Researcher: The target is the small subunit of bacterial pivalyl-CoA mutase: MTGERKIRCLLGMLGTDVHTKGIRTLAQLFRDNGIEVVYLGEHNTVDGMVNAVIQEDVDLVGISFSIATYLHYAKELIDAMRARGVDHVPVMVGGLVHPDDHEPLRKLGVSGIFGPGSTTPEILAFVHSACLPPVQ

The starting nanobody, numbered sequentially along its chain, is: QLQLVESGGGLVQPGGSLRLSCEASGFSVSTEIMYWYRQAPGKQRELVAFILRSGTPIYADSVKGRFTISRDNAKNTVYLQMNSLRPEDTAIYYCVTATRYFATFEMYWGKGTPVTVSS

Predicted structure:
Amino acid sequence: MTGERKIRCLLGMLGTDVHTKGIRTLAQLFRDNGIEVVYLGEHNTVDGMVNAVIQEDVDLVGISFSIATYLHYAKELIDAMRARGVDHVPVMVGGLVHPDDHEPLRKLGVSGIFGPGSTTPEILAFVHSACLPPVQ
Amino acid sequence: QLQLVESGGGLVQPGGSLRLSCEASGFSVSTEIMYWYRQAPGKQRELVAFILRSGTPIYADSVKGRFTISRDNAKNTVYLQMNSLRPEDTAIYYCVTATRYFATFEMYWGKGTPVTVSS
């Protein structure tokens, strides 16, 4: 066994968002590329997702959005992670995110933003960069 | 002090080959993820290839099968072997690495080495 530690990524959707095709596809992409996936699927609350971040000791959180309220949920998630002391874990968002919302999402603390035009190498480059050991 | 110095760019005919080099100092290439990006005139920078800490390479679709990223840990150098070059590969090529701070990361860019593929 070659022994390199796998990146562990939590993938899910928040609130009433139920369009899971994109997040299932991303989960398979990650698994095929040696990334461990904690798959939460749909119907997650912010508190439930933060509990999973802590319980599973994940390296990265990926949220797929296809509903108009995604800025609200992204803010609630990041605020809850900060309150619970896990805001060092990077957050990526994907799905149907309007380009005008990229800067607001980054200001909230979102580390990566991906949509239907994103390529596999771009997503993998982000995952590996975001999950490097941090410098002090 | 972190430095990235690219070399090996130049003028080449379509179908030709070039090998780009990136010598790193201030860190070990074996402990970081190393990238090649390129920027054609009037275009945004685009990812070409990267090599993971494990040595596993990943390529953009546009260069897969033609370009090879590699590294020599003893020389602290990363290479991009570019074969079957096309006019659309004309760009400034940048060696890049990332450093993570807390929940974010920053990209450190070399000065770039120009590649021109004349038709």
């Amino acid at each position: 066994m070659t022994g390199e530690r796998k990146i562990r990524c939590l993938l899910g959707m928040l609130g009433t968002d139920v369009h899971t095709k994109g997040i299932r596809t991303l989960a398979q992409l990650f698994r095929d590329n040696g990334i461990e996936v904690v798959y939460l699927g749909e119907h997650n609350t912010v508190d439930g997702m933060v509990n999973a971040v802590i319980q599973e000791d994940v390296d990265l959180v990926g949220i797929s959005f296809s509903i108009a309220t995604y800025l609200h949920y992204a803010k609630e998630l990041i605020d809850a992670m900060r309150a619970r002391g896990v805001d060092h874990v990077p957050v990526m968002v994907g799905g149907l995110v309007h380009p005008d919302d990229h800067e607001p999402l980054r200001k909230l603390g979102v580390s990566g933003i991906f949509g239907p035009g994103s390529t596999t190498p771009e997503i993998l480059a982000f995952v590996h960069s975001a999950c490097l050991p941090p410098v002090q | 002090q972190l430095q990235l110095v690219e070399s090996g760019g130049g003028l080449v005919q379509p179908g030709g080959s070039l090998r780009l080099s990136c010598e790193a100092s201030g860190f070990s290439v074996s402990t970081e993820i190393m990238y090649w990006y390129r920027q054609a005139p009037g275009k945004q920078r685009e990812l070409v290839a990267f090599i993971l800490r494990s040595g596993t390479p990943i390529y953009a679709d546009s260069v897969k099968g033609r370009f090879t990223i590699s590294r020599d840990n003893a020389k602290n150098t990363v290479y991009l072997q570019m074969n079957s070059l096309r006019p659309e590969d004309t760009a400034i090529y940048y060696c890049v690495t990332a450093t993570r701070y807390f929940a974010t990361f920053e990209m450190y860019w070399g000065k770039g080495t120009p590649v021109t593929v004349s038709s």

Modeller: All structures and binding effects here are computed predictions, not measurements.

Researcher: The first trial is S54D, in the binder's CDR2. What happens?

Modeller: It is predicted to boost binding and becomes the running best. Serine only grazes the target's E4, and aspartate has no consistent partner, so the contacts do not explain the gain.

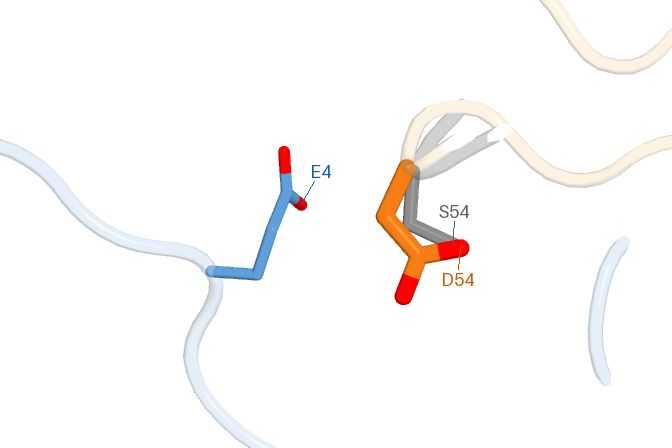
S54D near target E4, with the old side chain gray, the new one orange and target residues blue. Throughout, dashed lines are the polar contacts of just the one model drawn; the text follows the consensus of the predictions, so the two can differ.

Researcher: What about Y59D, further along CDR2?

Modeller: That ranks far lower. Tyrosine just brushes the target's P121, yet with aspartate the binder cannot be placed reliably. The ring may support the nanobody's own structure more than it grips the target.

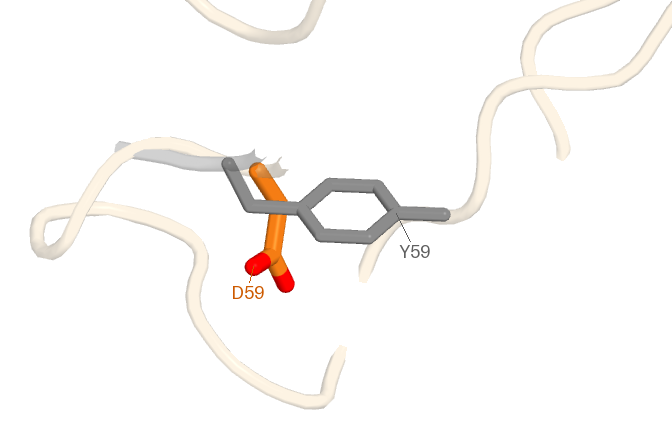
Y59D, overlaid on the earlier design's pose.

Researcher: How does Y35L in CDR1 fare?

Modeller: It ranks higher and is carried forward. Tyrosine's hydrogen bond to the target's helical S129 gives way to a glancing contact between leucine and A125, while the binder's R100 gains packing against target P90. Perhaps the smaller side chain lets the binder settle more snugly.

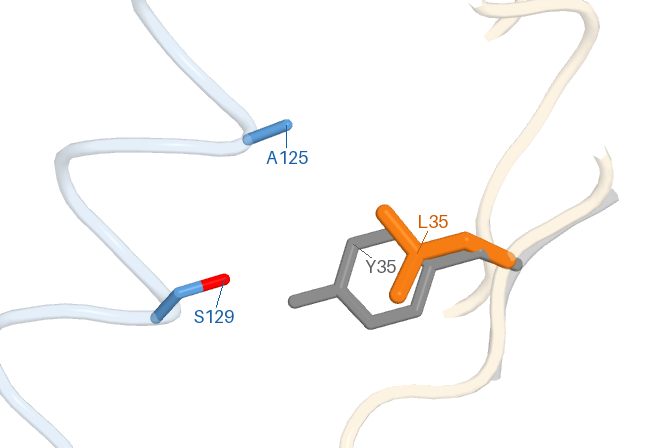
Y35L beside target A125 and S129.

Researcher: And R53A/T99V, spanning CDR2 and CDR3?

Modeller: Together they are predicted to boost binding, and both join the running best. Alanine gives up arginine's contact with target P133, and the binder's I33 loses target H128. Valine rests against target V135 as threonine does. Exchanging a hydroxyl for a methyl may suit that nonpolar neighbor, but neither replacement can be credited alone.

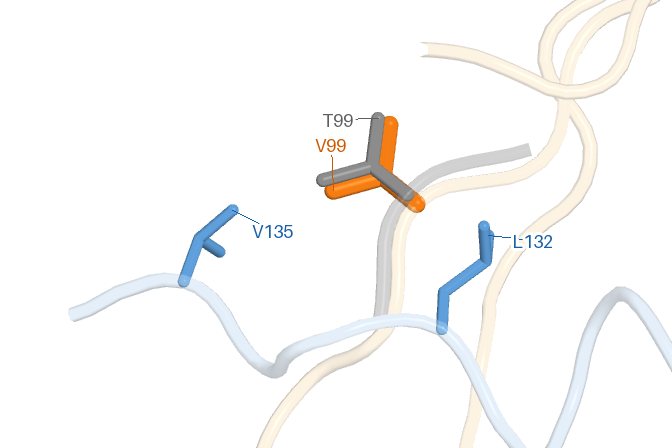
T99V with target L132 and V135.

Researcher: What does Y101R/F105V do in CDR3?

Modeller: Predicted binding is about unchanged, so the running best stays. Arginine still lies against target V135, and valine keeps phenylalanine's helical partners F126, S129 and A130. Elsewhere, the binder's I33 and A103 pick up target H128 and P90 respectively, while its A98 loses S129. Neither ring seems essential, though opposing effects could cancel.

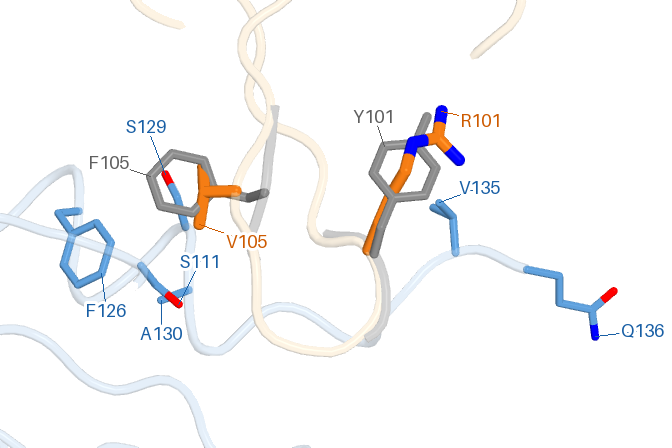
Y101R/F105V with target residues including F126, S129, A130 and V135.

Researcher: Staying in CDR3, what about R100I?

Modeller: It is predicted to diminish binding sharply. Arginine hydrogen-bonds to the target backbone at H88, A130 and L132, lies against P90, L132, P133 and P134, and pairs its own backbone with that of V135. With isoleucine, no dependable complex emerges. The likely reason is that a short hydrocarbon side chain has neither arginine's reach nor its hydrogen-bond donors.

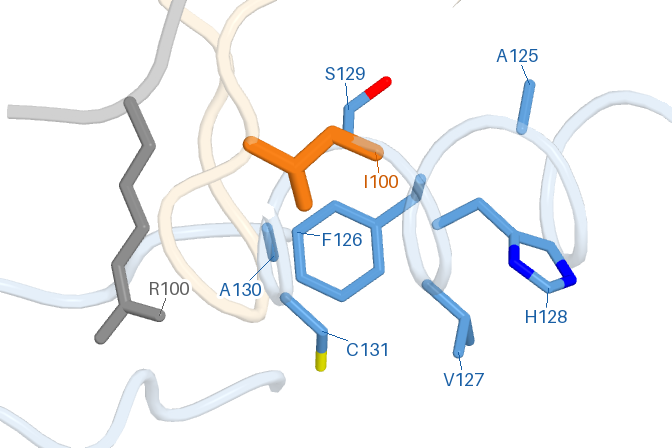
R100I overlaid on the earlier pose, beside target residues A125 through C131.

Researcher: Back in CDR1, how does L35T compare?

Modeller: It ranks far below the running best. Leucine only skims target A125, but threonine leaves the binding mode uncertain. So faint a contact hardly explains the drop; threonine's polarity or its branching next to the backbone may disturb local packing.

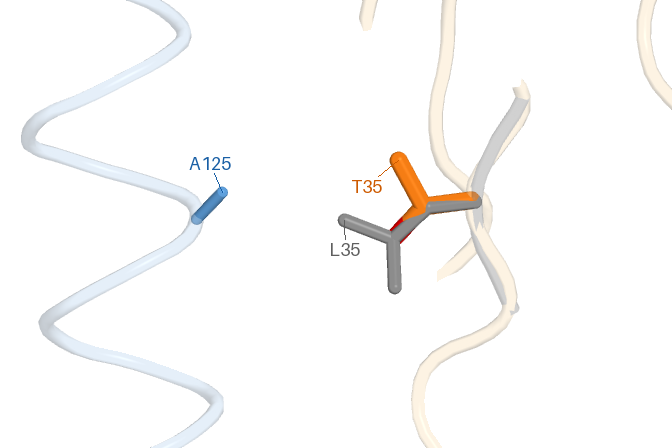
L35T overlaid on the earlier pose, near target A125.

Researcher: What comes of Y59W in CDR2?

Modeller: The ranking is essentially level, and tyrosine is retained. Tryptophan brushes target P121 just as lightly. Set against aspartate, this suggests that a large ring serves the position, with nothing gained by enlarging it.

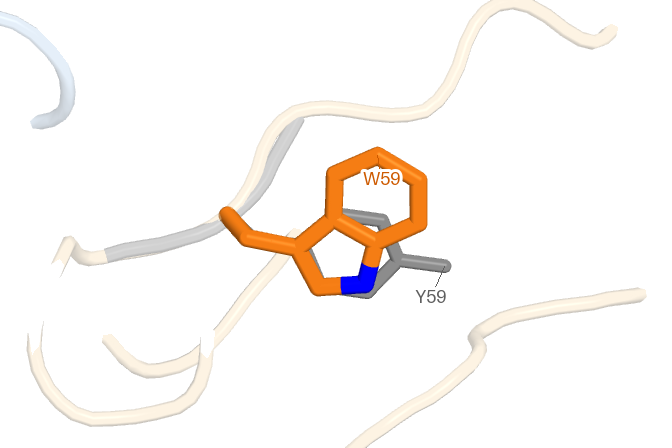
Close-up of Y59W.

Researcher: And Y59G/R100N?

Modeller: This pair ranks much lower, with no trustworthy placement on the target. Glycine removes the ring near target P121, and asparagine, though polar, is probably too short to bridge the backbone sites that arginine reaches. Either replacement could be responsible.

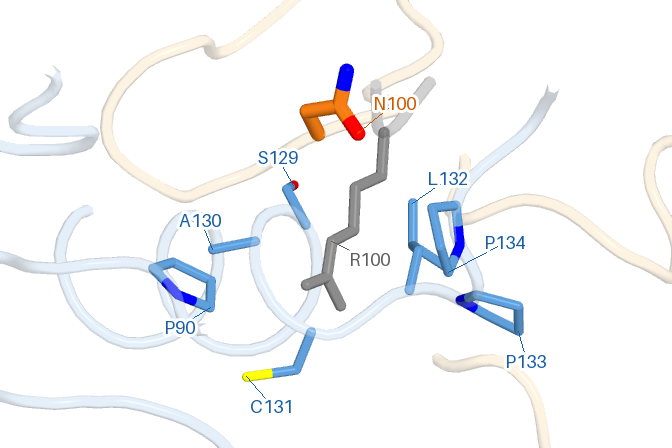
R100N overlaid on the earlier pose, with target P90 and S129 through P134.

Researcher: How about F50G/R100S, in CDR2 and CDR3?

Modeller: It is predicted to diminish binding greatly. The binder's F50 covers P121, L124 and A125 on the target helix, and glycine has no side chain to do so. Serine lacks arginine's reach toward the target loops. No convincing complex remains, plausibly because two contact patches are stripped at once, though their shares cannot be separated.

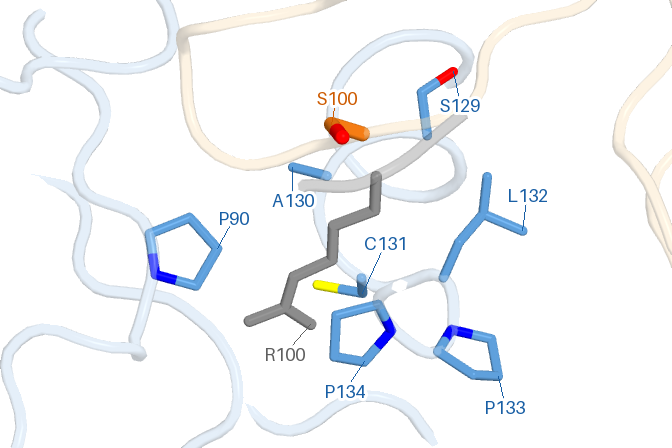
R100S overlaid on the earlier pose, near target P90 and S129 through P134.

Researcher: What happens with L52Y/F105I, in the same two loops?

Modeller: The design ranks far lower. In the running best, L52 meets target H128 and F105 covers F126, S129 and A130; the variant's position is too uncertain to assign contacts. Since valine at 105 is tolerated in another pairing, crowding by tyrosine is a reasonable suspicion, but this trial does not isolate it.

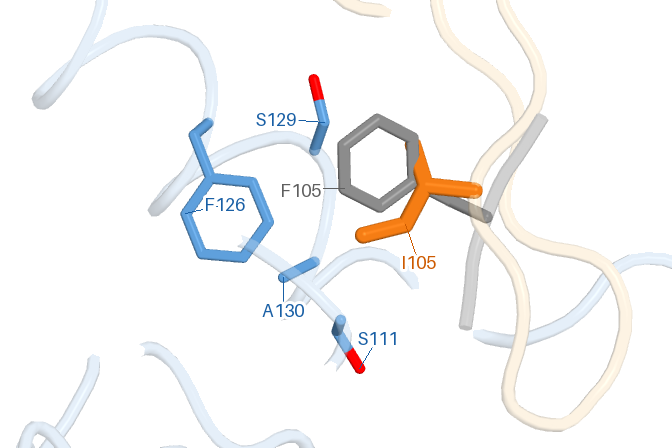
F105I with target S111, F126, S129 and A130.

Researcher: And A98F/F102Y, both in CDR3?

Modeller: These are predicted to diminish binding severely. The binder's A98 sits against target S129, and F102 against the loop residues D87 and H88. With both enlarged, the complex has no reliable arrangement. A phenyl ring may not fit where alanine meets the helix, although tyrosine's added hydroxyl could also matter.

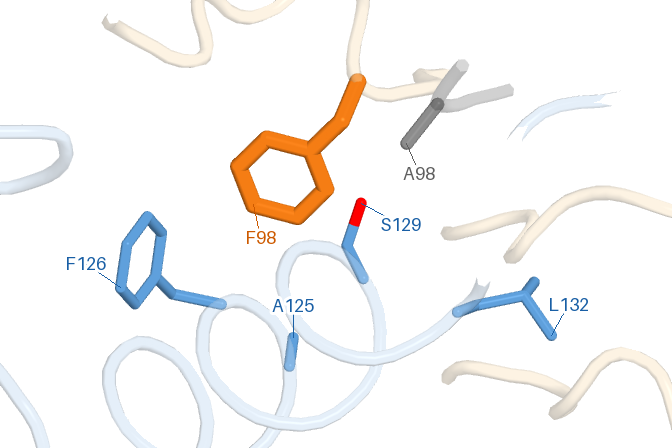
A98F with target A125, F126, S129 and L132.

Researcher: What does A103T, next along that loop, do alone?

Modeller: It ranks lower. Alanine nestles against target H88 and makes a backbone hydrogen bond to S111. Threonine loses that bond and only grazes H88, while the binder's R100 and F102 lose target P90 and D87 respectively. The extra bulk seems to nudge CDR3 away from the target loop.

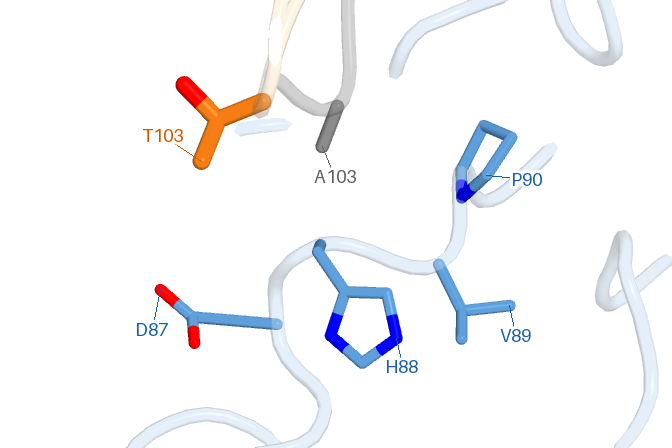
A103T beside target D87, H88, V89 and P90.

Researcher: How does I58R in CDR2 turn out?

Modeller: It is predicted to diminish binding by a wide margin. Isoleucine contacts the target's P121 and L124, whereas the arginine variant finds no well-defined position. That nonpolar stretch of helix probably offers little to compensate for burying a charge.

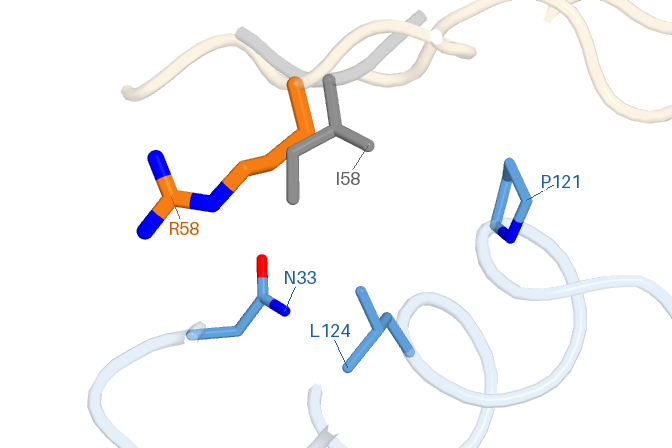
I58R with target N33, P121 and L124.

Researcher: What about D54T, also in CDR2?

Modeller: It ranks about the same, so aspartate stays. In the running best, D54 lies near the target's E4, which is also negative. Threonine removes that pairing and touches E4 lightly, with no clear benefit. Negative charge here appears neither necessary nor especially costly.

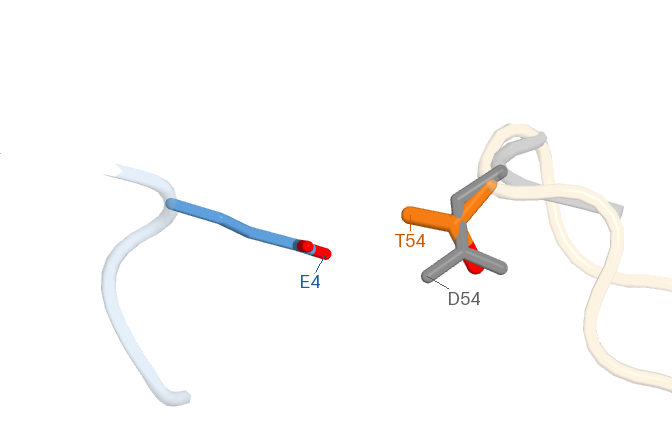
D54T near target E4.

Researcher: And F50V/F102H, across CDR2 and CDR3?

Modeller: That combination is predicted to diminish binding. Valine keeps only a faint touch on target A125, losing P121 and L124. Histidine merely skims target H88 and P134, where phenylalanine rests against D87 and H88. Both sites lose packing, so both may contribute.

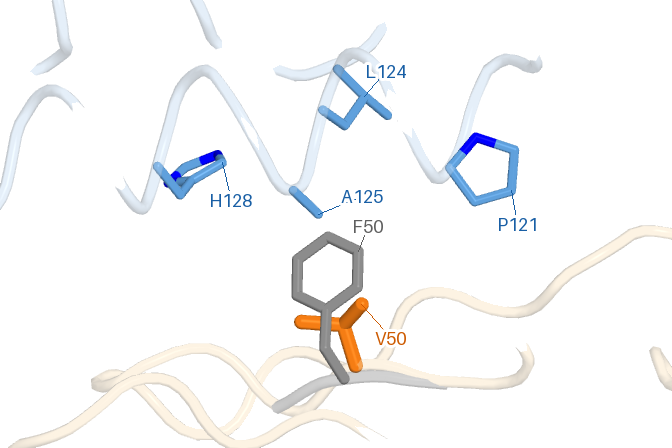
F50V with target P121, L124, A125 and H128.

Researcher: What is the result of L35I in CDR1?

Modeller: It ranks far lower. Leucine's light contact with target A125 gives way to an uncertain binding mode, although isoleucine is equally large and nonpolar. Isoleucine and threonine both branch at the beta carbon, while leucine and tyrosine do not, so shape near the backbone may be what counts.

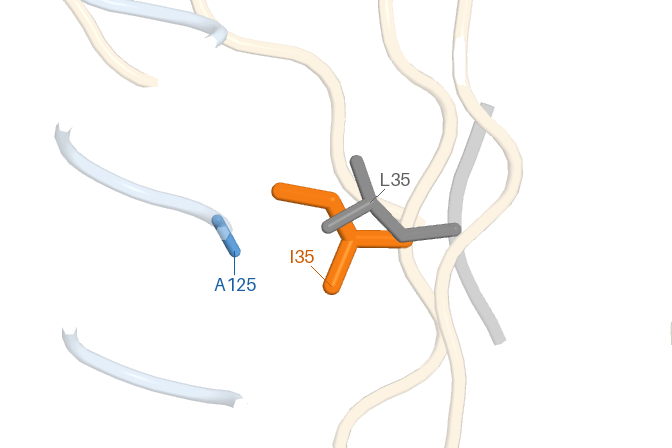
L35I beside target A125.

Researcher: And R100Q in CDR3?

Modeller: Glutamine is predicted to diminish binding steeply, leaving no credible placement. It can donate hydrogen bonds, but it is shorter than arginine and uncharged. It probably cannot link the target backbone at H88, A130 and L132 as the broad guanidinium group does.

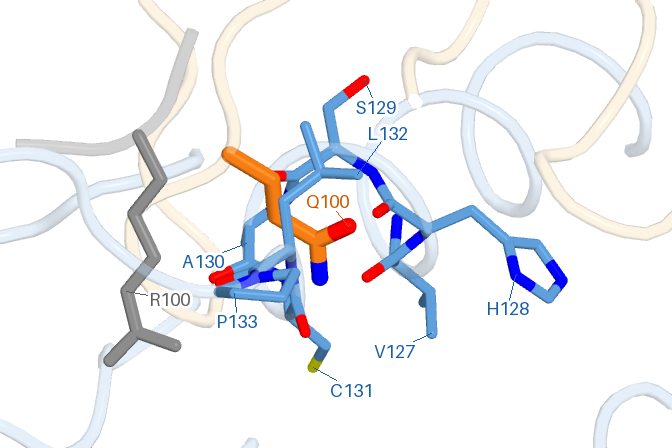
R100Q overlaid on the earlier pose, with target V127 through P133.

Researcher: Which design is best overall?

Modeller: The one carrying Y35L/R53A/S54D/T99V, which ranks far above the start and has a confidently predicted interface: QLQLVESGGGLVQPGGSLRLSCEASGFSVSTEIMLWYRQAPGKQRELVAFILADGTPIYADSVKGRFTISRDNAKNTVYLQMNSLRPEDTAIYYCVTAVRYFATFEMYWGKGTPVTVSS

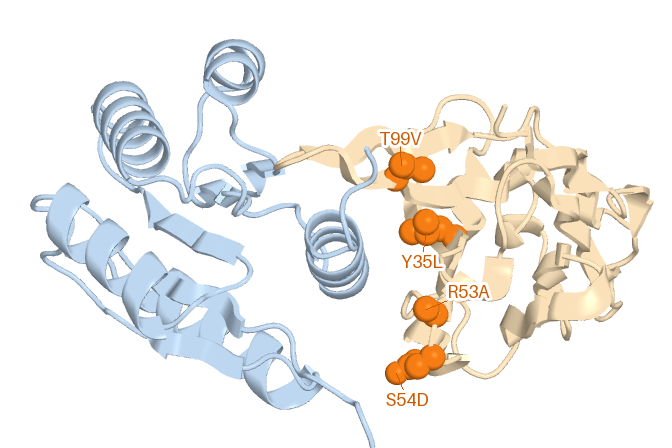
The final complex, with the target pale blue, the binder pale orange and side chains that differ from the start as orange spheres.

Researcher: What does this target want from a binder?

Modeller: The predictions favor nonpolar coverage of the target helix from P121 to A130, with CDR3 engaging the neighboring loops. Arginine at binder position 100 is the clearest preference, tying together the target backbone at H88, A130 and L132. Every variant lacking it ranks far lower.

Along the helix, the favored binder residues are the aromatic F50, the aliphatic L52 and I58, a small A98 and a hydrophobic side chain at 105. Against the loops, they are V99 beside target V135, F102 on D87 and H88, and a compact A103. Of these, only I58 and A103 are supported by single replacements. Lightly contacting binder positions matter too: the predictions favor leucine at 35 and an aromatic ring at 59, while allowing aspartate or threonine at 54.

They disfavor beta-branched residues at 35, arginine at 58, aspartate at 59 and threonine at 103. Less certainly, since the evidence comes from paired replacements, they also argue against shrinking position 50 or enlarging 52 and 98.